# Designing a small binder for a CheY-like chemotaxis protein from Amorphus

Target sequence: MAPFKILMCDDEAEIVEELSEFFNEHGWEVRLCHNTVDAKRLLVEGPRPDLLLTDLRLDDRDGTSLIAFAQALPKEMRPQLHAIMTGYVIEDTTADDLGADVLYLKPVDPVALLNDVERRLAI

Starting binder sequence: MSILEKLEEALKKFPIYRSVEYEDNRVIVYVARSKDAKARYKIAFNVRDLLKENGLPPVTIIIEIAKQ

Every structure and binding effect described here is a computed prediction, and none has been measured.

## The face of the binder's second helix

In the starting design, the first incumbent, Phe45 of the second helix rests against the target's Tyr88, Val89 and Leu105. What does the replacement F45A do?

Result: The modelled interface deteriorates sharply, and the candidate has no reliable binding pose. Alanine's methyl group probably cannot fill the space that the ring occupies among these hydrophobic side chains.

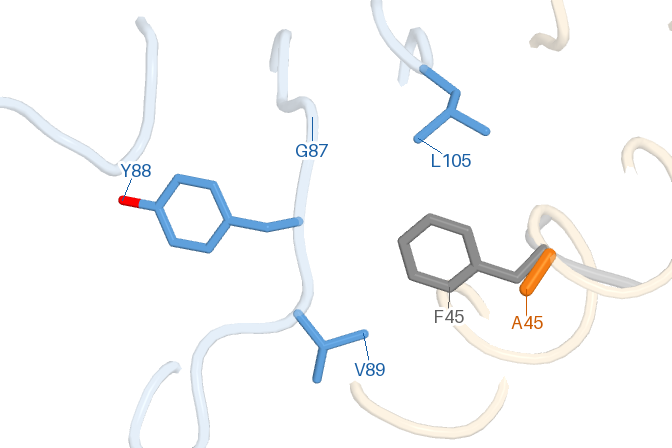
F45A is overlaid on the incumbent's pose near Tyr88, Val89 and Leu105, with the old side chain gray, the new one orange and target residues blue. Here and below, any dashes link polar atoms that lie close in one sampled model; the text goes by what most predictions agree on, which may be fewer bonds.

How does S34T+F45Y+T60S fare? Besides Phe45, it alters Ser34, a loop residue that grazes the target's Leu98, and Thr60, which sits on the binder's third strand, hydrogen-bonds to the backbone of the target's Asp109 and leans on Ala112.

Result: Predicted binding is greatly reduced, with no dependable placement on the target. Each replacement adds or removes only a hydroxyl or methyl group, and this candidate cannot show which is responsible.

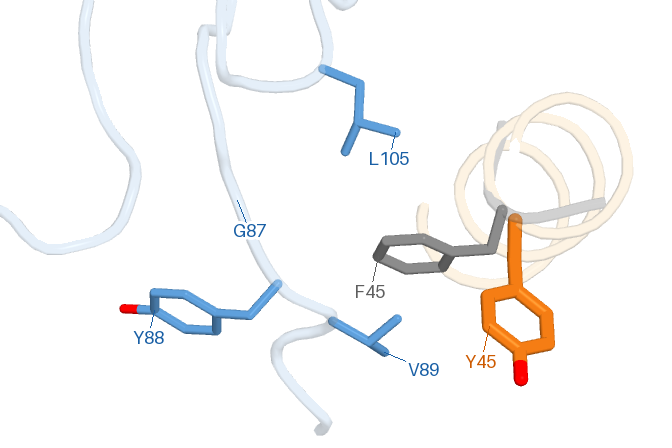
The F45Y replacement is superimposed on the incumbent's pose beside the target's Tyr88, Val89 and Leu105.

The binder's Ala37, also on the second helix, touches Thr94 in a target loop. What happens when A37R puts a long, positive side chain there?

Result: Predicted binding is essentially unchanged, so alanine stays. Arg37 forms a salt bridge with the target's Asp96 and lies against Leu98 instead of Thr94. The charge suits this acidic loop, but the gain may be offset by the lost contact and the cost of ordering a flexible side chain.

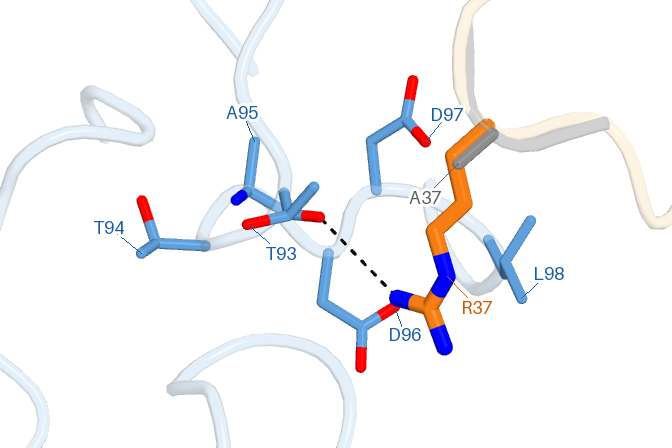
A37R is shown with the target's Thr94, Asp96 and Leu98.

What if the same alanine beside the target's Thr94 becomes aromatic, through A37Y?

Result: The modelled interface deteriorates. Tyr37 contacts the target's Ala95 in place of Thr94. A rigid ring may fit this loop less easily than flexible arginine, and it offers the nearby aspartates no opposite charge.

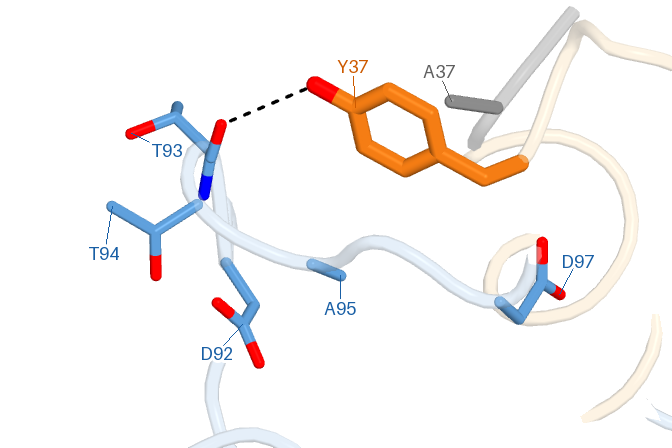
A37Y appears beside the target's Thr93, Thr94 and Ala95.

How does a negative charge, introduced by A37E, fare at this contact with the target's Thr94?

Result: Predicted binding is strongly reduced, and no convincing pose emerges. Repulsion from the target's Asp92, Asp96 and Asp97 is the likely cause. Arginine is also long and is tolerated here, which points to charge more than length.

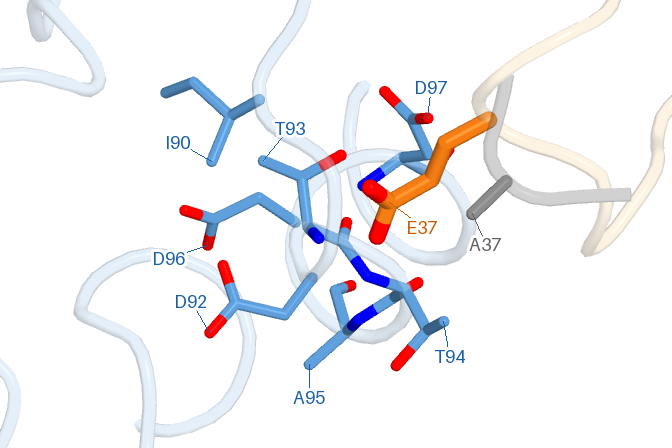
A37E is overlaid on the incumbent's pose near the target's Asp92, Thr94, Asp96 and Asp97.

What does F45Y do alone, adding a hydroxyl to the ring that meets the target's Tyr88, Val89 and Leu105?

Result: The modelled interface deteriorates severely, leaving the binder's position uncertain. The hydroxyl may crowd the site or be buried without a hydrogen-bonding partner. This replacement is enough to account for the earlier triple candidate's decline, so the effects of S34T and T60S remain unknown.

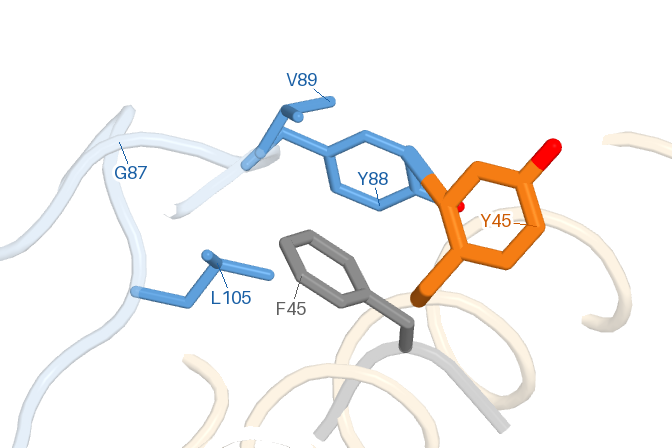
F45Y is shown against the target's Tyr88, Val89 and Leu105.

F45L gives that same Tyr88, Val89 and Leu105 patch a branched hydrophobic partner in place of the binder's phenyl ring. What follows?

Result: Once more, predicted binding is greatly reduced and no pose can be trusted. Hydrophobicity alone is evidently insufficient. Taken together, alanine, tyrosine and leucine suggest that the patch favors a broad, flat, wholly nonpolar side chain.

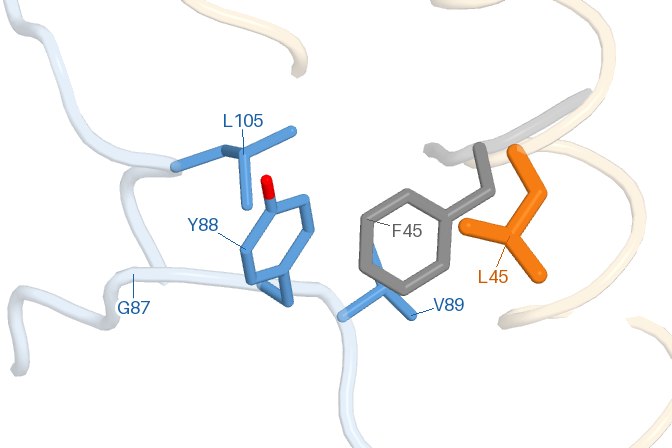
F45L is drawn with the target's Tyr88, Val89 and Leu105.

## The binder's strands and the neighboring helix

Glu64, on the binder's third strand, makes salt bridges with Arg119 and Arg120 of a target helix, while lying near the like-charged Asp116. What is the effect of E64P?

Result: The modelled interface deteriorates drastically, and the candidate finds no well-defined pose. Proline removes the charge and also constrains the backbone. That could distort the flanking Ile63 and Ile65, whose backbones hydrogen-bond to the target's Leu103 and Asp101.

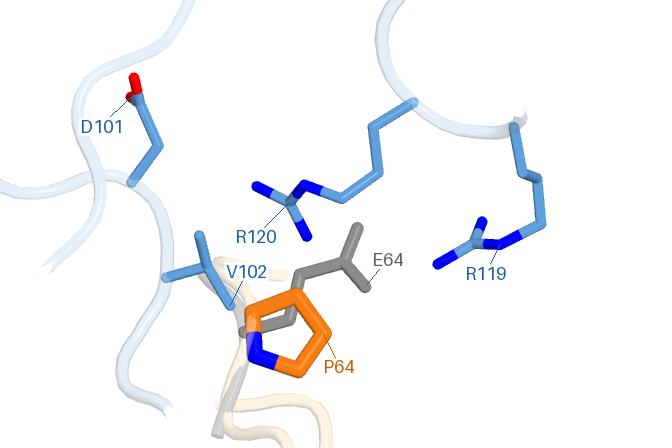
E64P is superimposed on the incumbent's pose near the target's Asp101, Val102, Arg119 and Arg120.

On the second helix, the binder's Lys38 only brushes the target's Ile90, Glu91 and Asp97. How does K38N compare?

Result: Predicted binding is reduced, even though Asn38 makes hydrogen bonds to the backbones of the target's Ile90 and Glu91. Lysine may offer a longer-range attraction to this acidic surface that the new bonds do not repay.

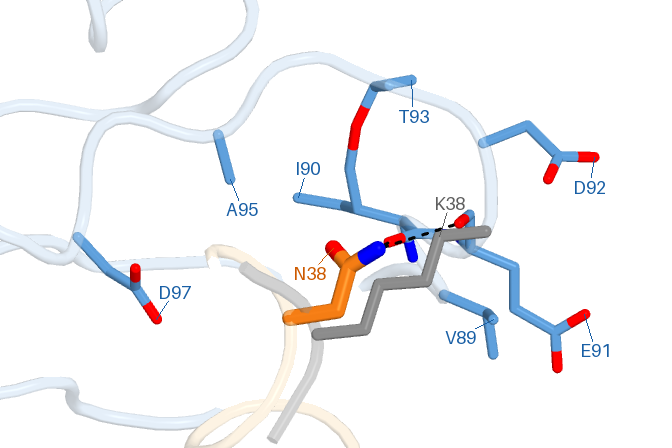
K38N is shown among the target's Ile90, Glu91 and Asp97.

Arg26, on the binder's second strand, has no persistent contact with the target. What does R26A do?

Result: The modelled interface improves, and this candidate becomes the incumbent. Ala26 lightly touches the target's Ala112, and the binder's adjacent Asn25 gains a hydrogen bond to Asp109. Removing the long side chain may let this edge of the binder settle closer, so the benefit is probably indirect.

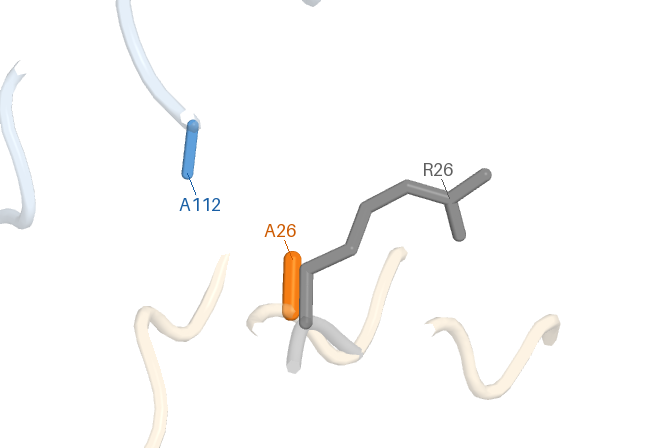
R26A is drawn near the target's Ala112.

Tyr41, on the binder's second helix, has nestled among the target's Leu56, Thr86, Asp97 and Leu103 in the starting model. What happens when Y41T shrinks it in the new incumbent?

Result: Predicted binding is about unchanged, and tyrosine is retained. Thr41 makes only glancing contact with the target's Glu91 and Leu103, but the binder's Lys38 now meets Thr93 and its Ala44 rests on Leu105. These contacts may compensate, showing that a well-packed residue need not be indispensable.

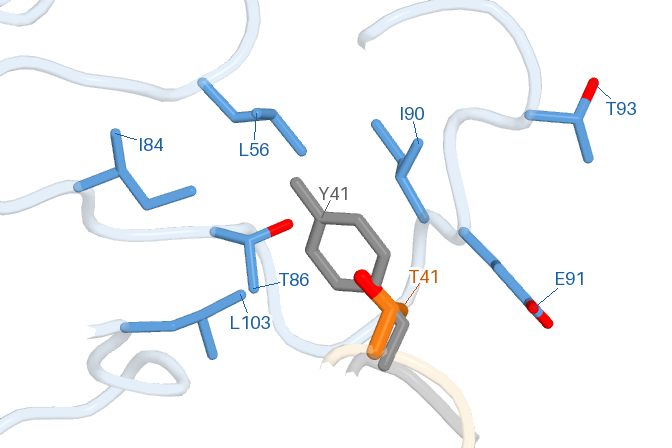
Y41T is shown with the target's Leu56, Thr86, Glu91 and Leu103.

Next to it, the binder's Arg40 forms a salt bridge with the target's Asp97 and hydrogen-bonds to the backbones of Asp97 and Ala100. What comes of R40S?

Result: Predicted binding is sharply reduced, without a credible pose. Serine is probably too short to reach the loop, removing an anchor for the helix. This candidate does not separate the loss of size from the loss of charge.

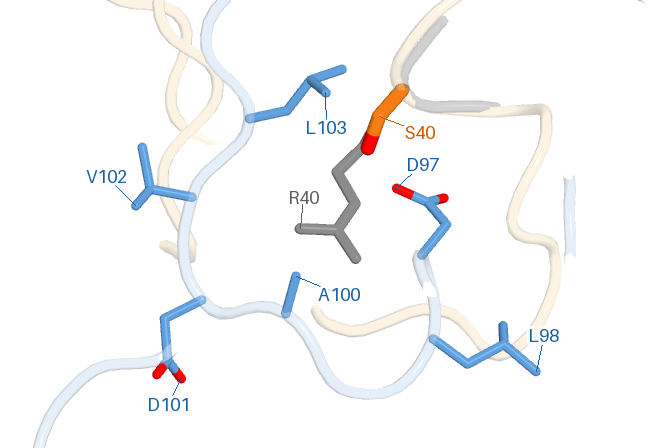
R40S is overlaid on the incumbent's pose beside the target's Asp97, Leu98 and Ala100.

The binder's Ile63, on the third strand, meets the target's Leu103 through both a backbone hydrogen bond and side-chain packing. What is the effect of trimming one carbon with I63V?

Result: The modelled interface improves, giving a new incumbent that carries R26A+I63V. Val63 keeps the backbone bond but loses the packing, so the contacts do not explain the gain. Valine suits a strand well, and its smaller size might ease the pairing.

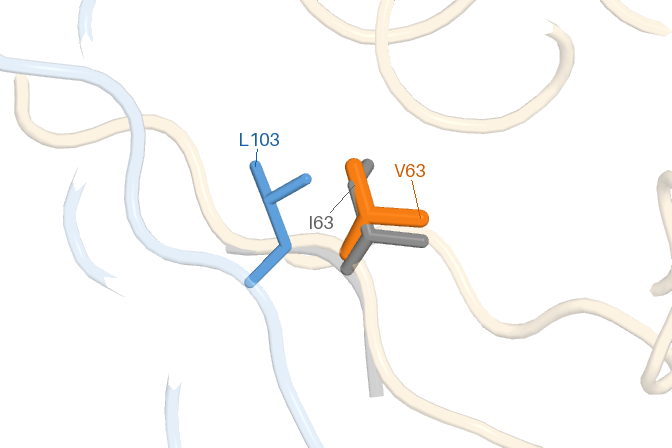
I63V is drawn beside the target's Leu103.

In this incumbent, the binder's Glu64 lies against the target's Val102 and still bridges to Arg119 and Arg120, with Asp116 nearby. How does the neutral, polar replacement E64N fare?

Result: The modelled interface deteriorates greatly, and the binder has no assured placement. Asparagine lacks proline's backbone constraint, yet the outcome is similar. The shared loss of the salt bridges is the simplest explanation, apparently outweighing any relief from repulsion by Asp116.

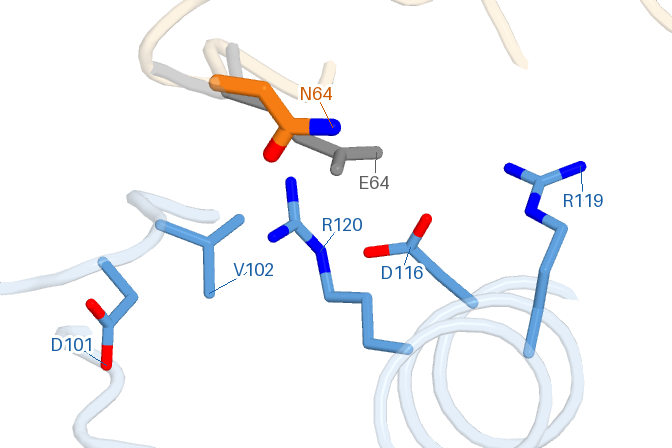
E64N is shown with the target's Val102, Asp116, Arg119 and Arg120.

## The target's acidic loop and adjoining strand

The binder's Ala37 now sits against the target's Thr93 and Leu98. What does A37R do in this setting?

Result: Predicted binding is again practically unchanged, and the incumbent stands. Arg37 keeps the Leu98 contact, loses Thr93 and forms no salt bridge this time. Being near acidic residues evidently does not guarantee that an arginine engages them.

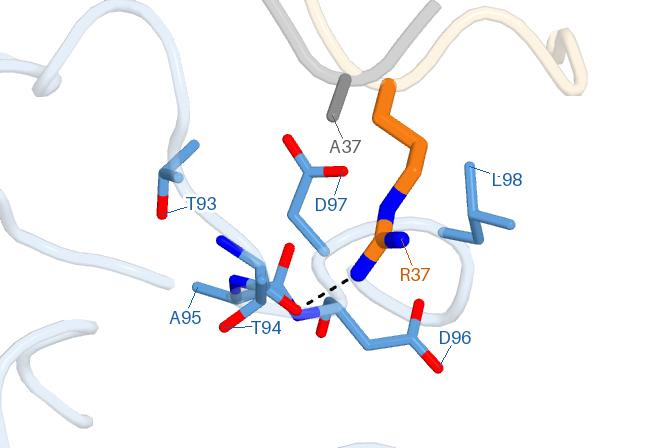
A37R appears with the target's Thr93, Asp96 and Leu98.

What happens with A37R+R40Y+I61V? In the incumbent, Ala37 touches the target's Thr93 and Leu98, and Arg40 hydrogen-bonds to the backbone of Ala100. Ile61, on the third strand, packs against the target's Leu105 and shares a backbone hydrogen bond with it.

Result: Predicted binding is greatly improved, and all three replacements are kept. Arg37 now forms salt bridges with the target's Asp92 and Asp96, hydrogen-bonds to Thr64, and lies along Thr94, Asp96 and Leu98. Its backbone also bonds to that of Asp96. Tyr40 hydrogen-bonds to Asp97 and rests on Leu98, while Val61 preserves both Leu105 contacts.

Nearby, the binder's Arg33 gives up its hydrogen bond to the Leu98 backbone and gains a salt bridge with Asp97, and Lys35 makes a backbone hydrogen bond with that same aspartate. The loop seems to be gripped in a new way. A37R alone makes little difference, so the gain needs at least one of the other replacements, but their shares cannot be separated. Tyr40 does suggest that position 40 can do without a positive charge in this setting, provided it has reach.

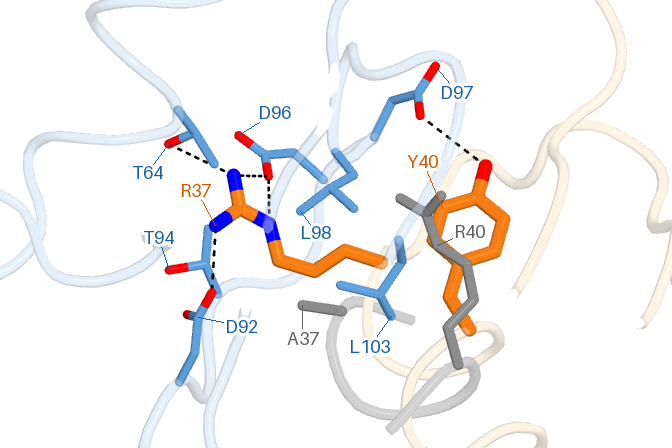
A37R and R40Y are shown with the target's Thr64, Asp92, Asp96, Asp97 and Leu98.

## What this target wants from a binder

The best design overall carries R26A+A37R+R40Y+I61V+I63V. Its modelled interface is confidently placed, and predicted binding is greatly improved over the start.

Final binder sequence: MSILEKLEEALKKFPIYRSVEYEDNAVIVYVARSKDRKAYYKIAFNVRDLLKENGLPPVTVIVEIAKQ

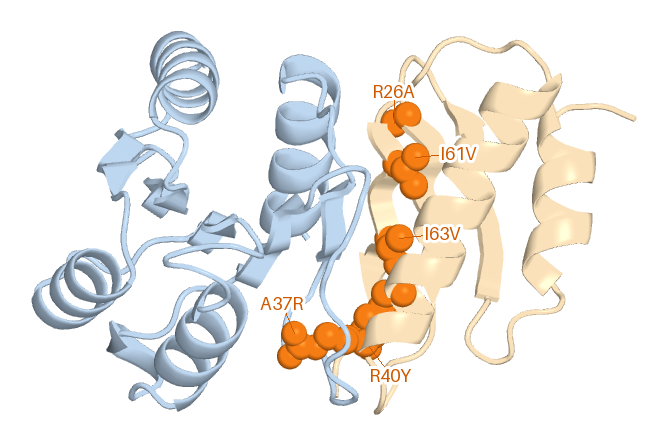
The final complex shows the target in pale blue, the binder in pale orange and the side chains that differ from the start as orange spheres.

The predictions favor a binder strand that pairs with the target's backbone, with positions 61, 63 and 65 bonding to Leu105, Leu103 and Asp101. Branched hydrophobic residues suit this strand, with valine preferred to isoleucine at 63. Glutamate is favored at 64, facing the target's Arg119 and Arg120, whereas proline and asparagine are heavily penalized.

On the helix, the predictions favor phenylalanine at 45, which covers the target's Ile90 and Leu105 in the final model. Alanine, leucine and tyrosine are poor substitutes. Position 41 is more forgiving, accepting threonine as well as tyrosine.

Against the acidic loop, the models favor positive charge and reach: lysine over asparagine at 38, a large hydrogen-bonding side chain at 40, and arginine at 37 when accompanied by Tyr40 and Val61. They argue against serine at 40 and against tyrosine or, especially, glutamate at 37. At the edge of the interface, they prefer a small alanine to arginine at position 26.